# Tuning a minibinder against a hydrogenase maturation protease

The starting design is a helical, 94-residue minibinder set against a hydrogenase maturation protease from the Terrabacteria group.

Target: MATADKKILVLGVGNILLKDEGVGVHSLKELESYNLPSNVRLHDGWVAGIDLLEVIQEADKLIVIDAVDAQAEPGAIFRFAPHQVETMVKGHKTSLHQIDLFETLKIAKFLDKCPETVIIGIQPKLIDWGLELTPEIRAVLPRVAEIVCQEIEMS

Starting binder: DKKEKLRNFLSEQLDNPDFELSDEDQEEFFSAMFSAFPEEERKEAVEVLKKYKERYLEALKKLKFSSEKIKKFFKKLAEFYEKAIEFFEEELSQ

The two are predicted to dock like this:
């Protein structure tokens, strides 16, 4: 009997037209094969973060899956707080969806409706026109899904 | 490089929504973009472009609290995707 369960939103973001930049969205497909608890929603956040404000406000916890250039080996997986990614983004040319996501989180915080947020970042190998992940990044999707499931289990 | 120019164009739209590329630069970018997709992916890429355009247009309807800068940015992105769709569909019709 489930009462007062946290509402958990798993948000995959990125541009699937740009190979590994779409890894967050592709990770959602991997997660669909898992038996996730009923309090978990998977959402394709695509490339427009500000459009997500309503969905984000409904959640108690937000898990974002995104390509993040942490200057690591391709396929490396990191667990970040939003400020850690924001700091890295300000030092580089940024992808548009990351800028929009942080602006959306700022608005949610201003409205006192910002959920607890963690970012699961994957180091991309190649950002270039194409619909398929590189083989290296595709190979880590099961591990990404495991880490997300572990995050869901942690309250 | 054409890929870097496109990335810079999209990135700069948020900082300066009045920035515009010439028609020649846009066509050059769409041609490079089209050619960069493997031939077997191009029809699916059109469907993704249409999906993204539609999502930006729907987002514009929801931007009640956003500044004119953000609205102009989303309008420009929707226009960018519309032009890309037109380019791809013309190339695929040949």
């Amino acid at each position: 009997m489930a009462t007062a369960d946290k509402k958990i939103l798993v948000l995959g973001v990125g541009n699937i037209l740009l190979k590994d930049e779409g890894v967050g969205v592709h990770s959602l497909k991997e997660l669909e094969s898992y038996n996730l608890p009923s309090n978990v929603r998977l959402h394709d956040g695509w490339v427009a973060g500000i459009d997500l404000l309503e969905v984000i406000q409904e959640a108690d916890k937000l898990i974002v899956i995104d390509a993040v250039d942490a200057q690591a080996e391709p396929g490396a997986i990191f667990r970040f707080a939003p400020h850690q990614v924001e700091t890295m983004v300000k030092g580089h040319k940024t992808s548009l969806h990351q800028i929009d996501l942080f602006e959306t989180l700022k608005i949610a915080k201003f409205l006192d409706k910002c959920p607890e947020t963690v970012i699961i970042g994957i180091q991309p190998k190649l950002i270039d026109w194409g619909l398929e992940l590189t083989p290296e990044i595709r190979a880590v999707l099961p591990r990404v899904a495991e880490i997300v499931c572990q995050e869901i289990e942690m309250s | 490089d054409k890929k870097e120019k496109l990335r810079n164009f999209l990135s700069e739209q948020l900082d300066n929504p009045d920035f515009e590329l010439s028609d020649e630069d846009q066509e050059e970018f769409f041609s490079a973009m089209f050619s960069a997709f493997p031939e077997e992916e191009r029809k699916e890429a059109v469907e993704v472009l249409k999906k993204y355009k539609e999502r930006y247009l729907e987002a514009l309807k929801k931007l009640k609290f956003s500044s004119e800068k953000i609205k102009k940015f989303f309008k420009k992105l929707a226009e960018f995707y519309e032009k890309a769709i037109e380019f791809f569909e013309e190339e695929l019709s040949q």

All structures and binding outcomes here come from computation, not experiment.

The binder's F37 lies against the target's L17 and W129–L131 loop, while its Y52 touches target N15, L17, W46 and V47 and hydrogen-bonds to the backbone of I16. Binder K62 forms a salt bridge with target D51. Each variant is built on the current lead, initially this design, and compared with it. Residues belong to the binder unless marked as the target's.

## L6K and S11D

Q: What do L6K and S11D do in the first helix?

A: Computed binding holds about level. K6 gives up leucine's contact with target W129, and D11 only grazes target T94–L96, so the lost contact seems dispensable. Neither substitution is kept.

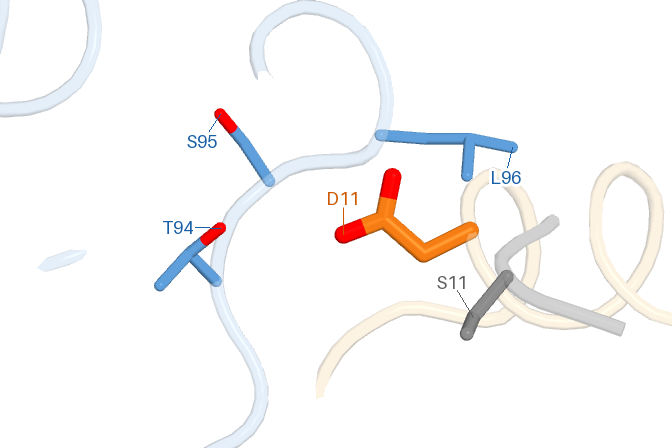
S11D beside target T94, S95 and L96, with the old side chain gray, the new one orange and target residues blue. The close-ups each come from a single predicted structure, whose polar contacts are dashed; some don't hold up in repeat predictions, and the text doesn't count them.

## N8K, V48I, Y56F and A59S

Q: How does N8K, V48I, Y56F and A59S fare as a set?

A: Predicted affinity barely moves. The larger I48 reaches target L131, but F56 loses target W46 and R55 loses its salt bridge to target D44. These effects may cancel, and the starting design stays.

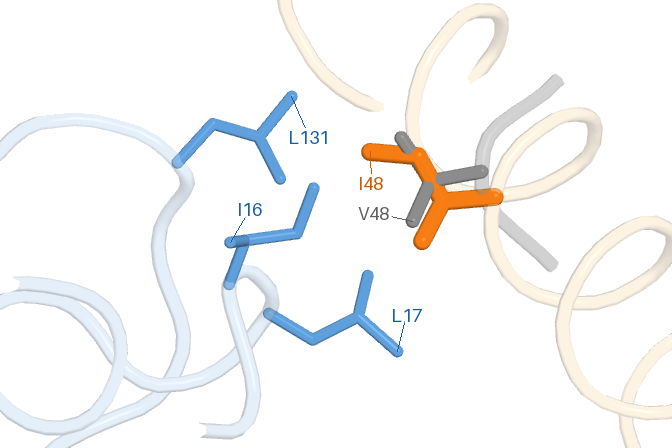
V48I with target I16, L17 and L131.

## A36I and K62Y

Q: What follows from A36I with K62Y?

A: A large predicted loss, so both are dropped. I36 still touches target W129. Y62 still touches target D51 but lacks the charge for a salt bridge, a plausible cost that cannot be separated from the added bulk at 36.

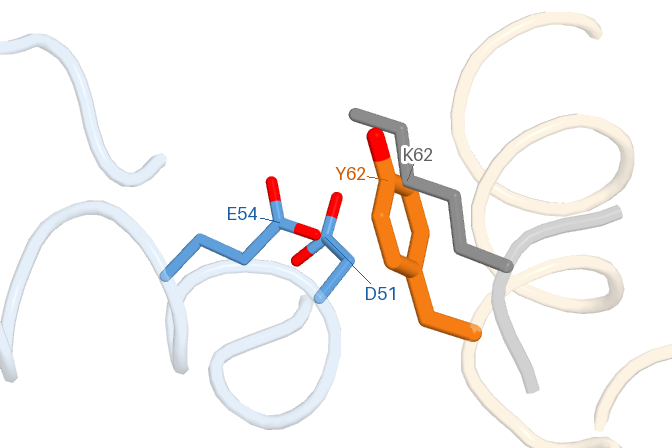
K62Y near target D51 and E54.

## D15T, A32Y, L63Y and L77Y

Q: What happens with D15T, A32Y, L63Y and L77Y?

A: Computed binding goes up, making this the current lead. Y32 hydrogen-bonds to target D128 and rests on W129, where alanine made no lasting contact. Y63 adds a hydrogen bond to the target's I50 backbone, Y77 settles against target L96, and T15 meets target K93. Tyrosine's ring and hydroxyl plausibly suit this mixed surface, but the pose also shifts, and no substitution earns the credit alone.

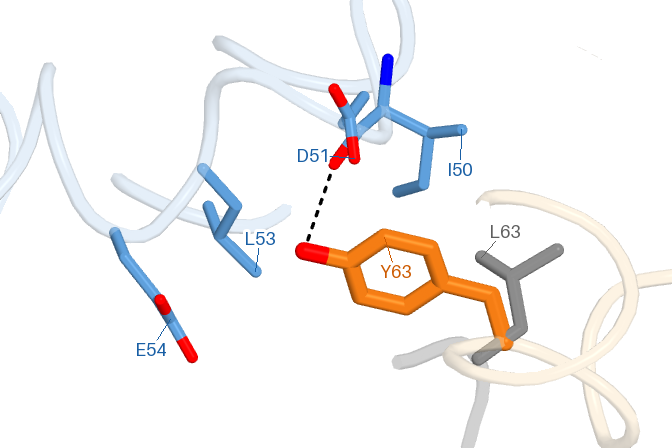
L63Y among target I50, D51, L53 and E54.

## P17F and Y52H

Q: Where do P17F and Y52H take the design?

A: Predicted affinity falls, and the current lead stands. Position 17 makes no stable target contact either way. The shorter H52 loses target N15 and the hydrogen bond to the I16 backbone, suggesting that tyrosine's reach matters.

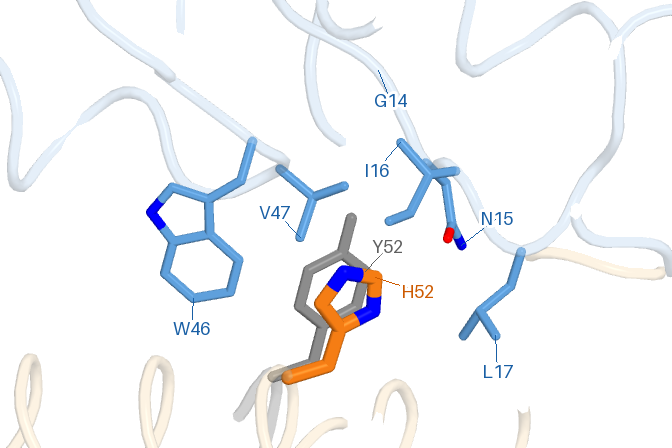
Y52H with target G14–L17, W46 and V47.

## L49K, Y52L, F73V and Y81W

Q: What about L49K, Y52L, F73V and Y81W together?

A: Computed binding goes down sharply, and the variant is discarded. L52 and W81 lose the tyrosines' hydrogen bonds to target I16 and N15, respectively. K49 puts a charge beside the target's nonpolar L17, and V73 scarcely reaches target L96. Any of these could contribute.

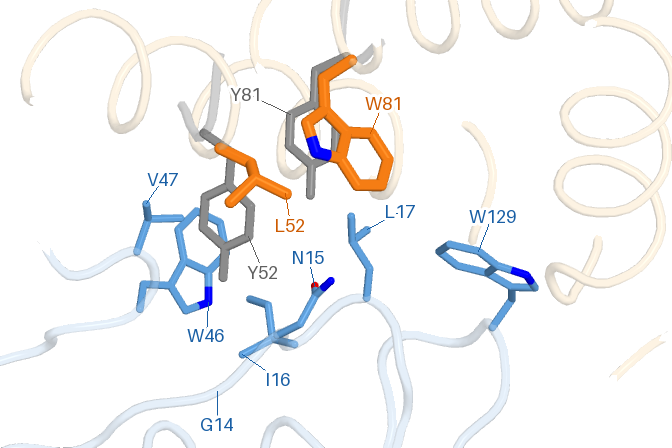
Y52L and Y81W with target G14–L17, W46, V47 and W129.

## L14Q and F37W

Q: How does the binder respond to L14Q and F37W?

A: With a large predicted loss, so neither stays. Q14 preserves leucine's contacts. W37 gains a hydrogen bond to the target's W129 backbone but loses L131, and E41 loses its bond to that target residue's backbone. The bigger ring may fit this loop poorly.

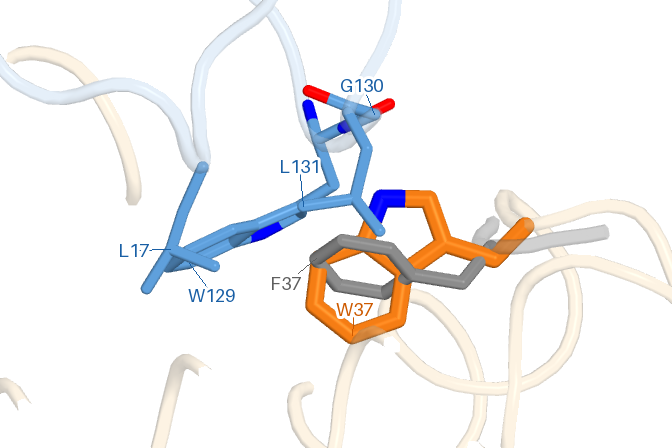
F37W against target L17 and W129–L131.

## Y32L and Y63F

Q: What comes of Y32L and Y63F?

A: Predicted affinity falls, and both tyrosines are retained. L32 lets go of target D128 and W129, while F63 keeps target D51 but loses I50 and its backbone hydrogen bond. At least one tyrosine appears to be useful.

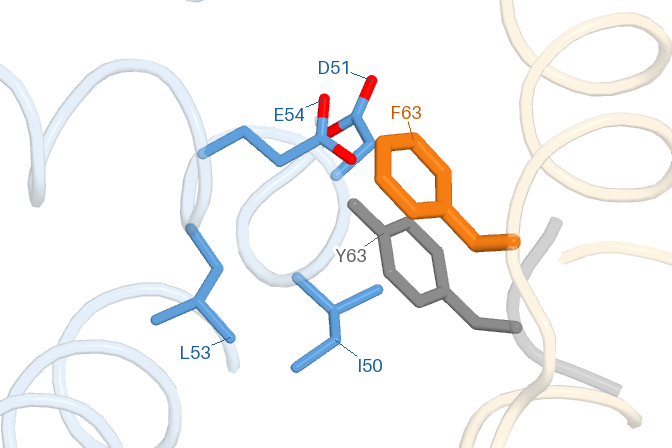
Y63F near target I50, D51, L53 and E54.

## F37I and E41Y

Q: What is the effect of F37I plus E41Y?

A: Computed binding drops steeply, and the pair is set aside. Both original residues touched target L131, so that patch may be disrupted, but the variant cannot be placed reliably enough to tell.

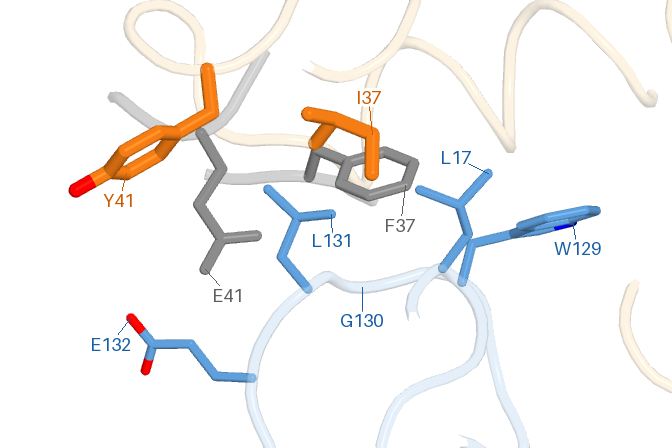
F37I and E41Y with target L17 and W129–E132.

## L14R and E41H

Q: What do L14R and E41H bring?

A: A predicted gain, and the variant becomes the current lead. R14 keeps target L18, reaches I127 and forms a salt bridge with E21. H41 gives up a backbone hydrogen bond to target L131 but still touches it, and removes a negative charge beside target E132. Better charge matching at either site could explain the result.

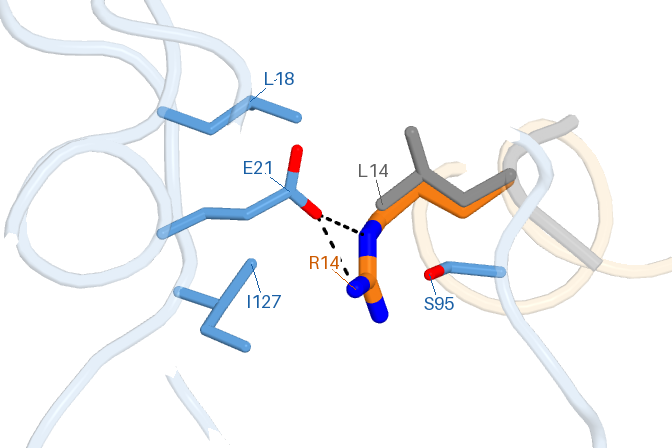
L14R with target L18, E21, S95 and I127.

## L10I and S11P

Q: Do L10I and S11P make a difference?

A: Predicted affinity is essentially unchanged, and neither is adopted. I10 touches target L18, D128 and W129 just as leucine did, and P11 loses only a glancing contact with target K93.

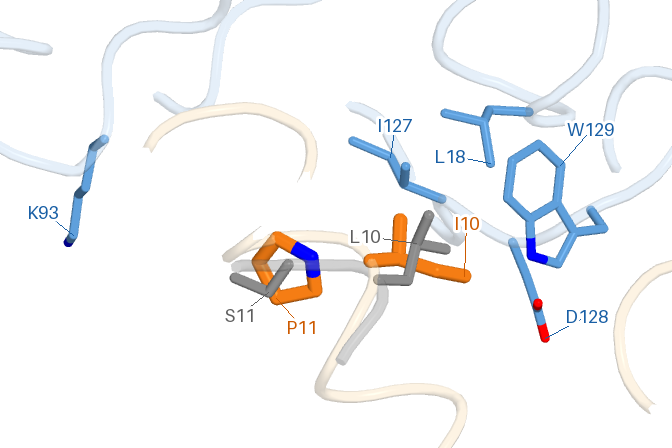
L10I and S11P with target L18, K93 and I127–W129.

## F37K, Y52F, K62T and F73L

Q: How do F37K, Y52F, K62T and F73L play out?

A: Computed binding goes far down, and none is kept. No dependable pose emerges. The substitutions put a charge at a nonpolar contact, remove Y52's hydroxyl and K62's charge, and shrink the residue facing target L96, so the cause stays open.

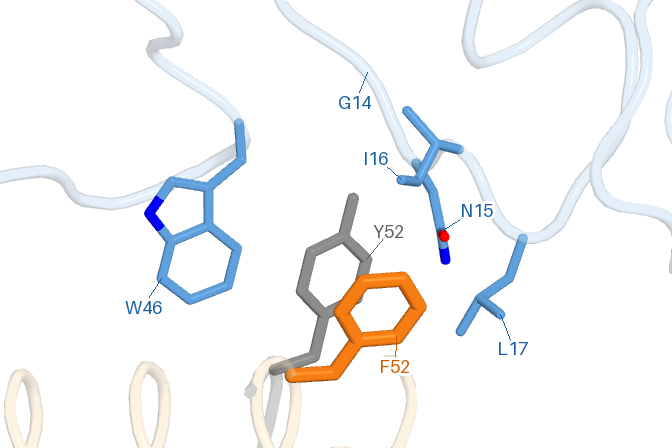
Y52F, with the variant laid onto the earlier pose, beside target G14–L17 and W46.

## M33P and F65Y

Q: What results from M33P and F65Y?

A: Predicted affinity falls heavily, leaving the current lead in place. M33 touched target W129 and F65 touched target I50. Proline may break the second helix, though the variant's placement is too uncertain to confirm a cause.

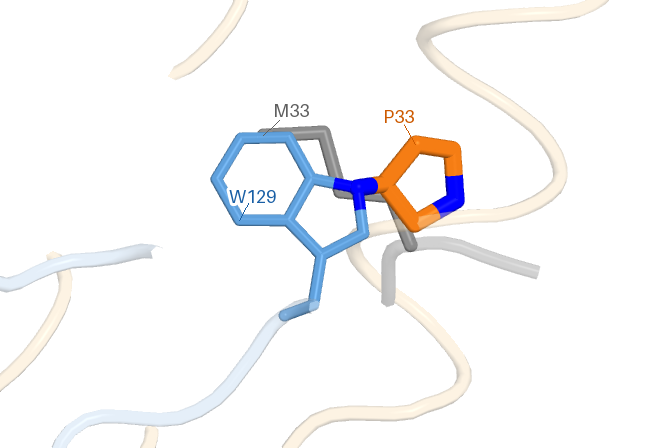
M33P beside target W129.

## L49N and K62Y

Q: How does L49N do alongside K62Y?

A: There is a predicted loss, and both are rejected. The polar N49 hardly reaches target L17, and Y62 gives up the salt bridge to target D51. Either could outweigh the polar contacts that appear elsewhere.

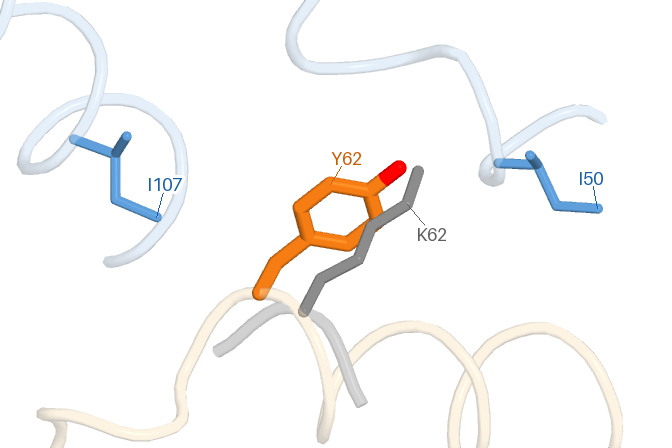
K62Y, with the old binder laid onto the new pose, near target I50 and I107.

## V48I and F74Y

Q: What changes with V48I and F74Y?

A: Computed binding goes up, and this variant takes over as the current lead. I48 again reaches target L131. Y74 keeps target L96 and adds a hydrogen bond to D100, while Y63 and S66 gain bonds to target D51 and E103. V48I appeared earlier in a neutral set, which hints at Y74 without isolating it.

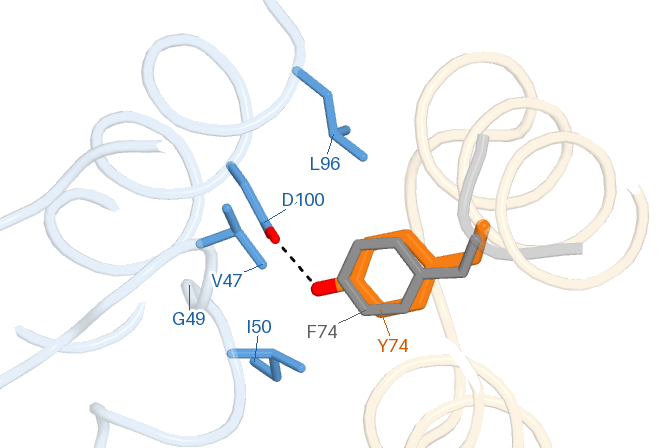
F74Y with target V47, G49, I50, L96 and D100.

## A59S and I70V

Q: Do A59S and I70V shift the balance?

A: Predicted affinity stays about the same, so neither is carried forward. S59 gains a hydrogen bond to target D51 as Y63 loses one, perhaps an even trade. The smaller V70 keeps target E103 but loses I99 and D100.

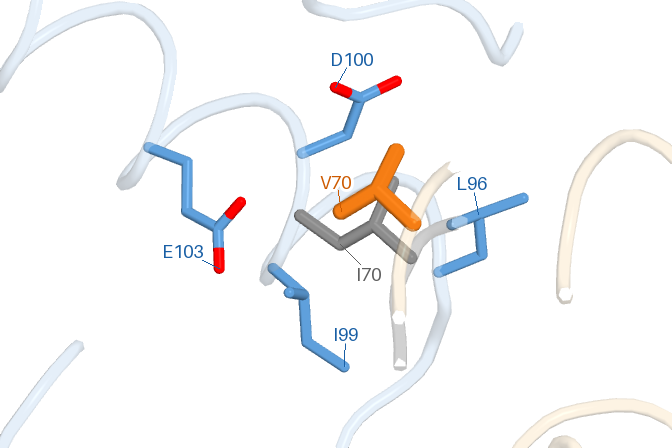
I70V near target L96, I99, D100 and E103.

## F37L, H41F, F73V and F80L

Q: What do F37L, H41F, F73V and F80L add up to?

A: A predicted loss, and the current lead remains. F41 and V73 keep their predecessors' partners, but L37 loses target L17 and W129, and L80 also loses W129. Thinner coverage of that tryptophan is a likely cost.

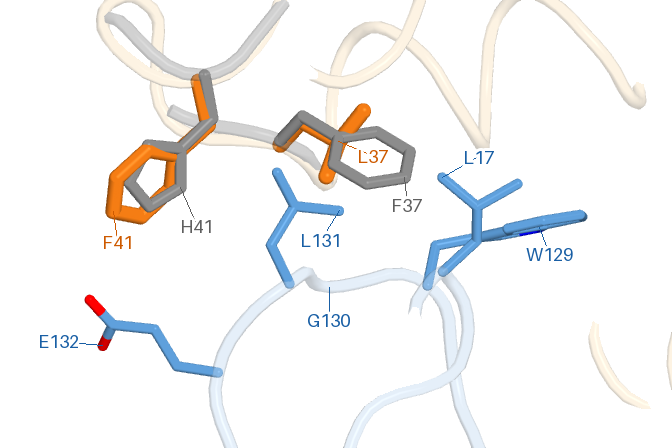
F37L and H41F with target L17 and W129–E132.

## P38K and I70V

Q: How does P38K combine with I70V?

A: Computed binding is little changed, and neither is taken up. K38 forms a salt bridge with target E132 and V70 moves over to target L96, but Y63 and S66 lose their hydrogen bonds, possibly offsetting the new contacts.

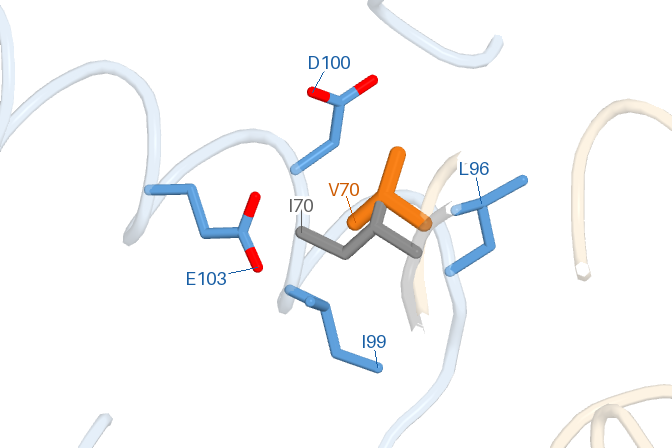
I70V with target L96, I99, D100 and E103.

## What the target wants

The best design carries L14R, D15T, A32Y, E41H, V48I, L63Y, F74Y and L77Y. Its modelled interface is confident, and its predicted binding is far better than the start's.

Final binder: DKKEKLRNFLSEQRTNPDFELSDEDQEEFFSYMFSAFPEEHRKEAVEILKKYKERYLEALKKYKFSSEKIKKFYKKYAEFYEKAIEFFEEELSQ

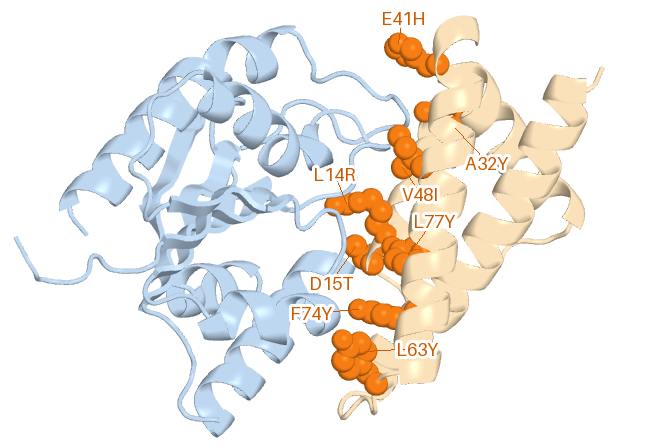
The final complex, with the target pale blue, the binder pale orange and side chains that differ from the start as orange spheres.

The predictions favor a nonpolar core: F37, I48 and L49 against target L17, with Y32, M33, F37 and F80 around target W129, and aromatic rings at 73, 74 and 77 on target L96. They also favor tyrosines that hydrogen-bond: Y52 and Y81 to target I16 and N15, and Y32, Y63 and Y74 to target D128, D51 and D100. Near acidic target residues, they favor R14 by E21 and H41 in place of glutamate by E132.

Because substitutions came in groups, these preferences are inferences. The predictions argue against proline at 33, polar residues at 49, and replacing F37, Y52 or K62. Every variant that altered one of those three fared worse, although K62's salt bridge is absent from the final model.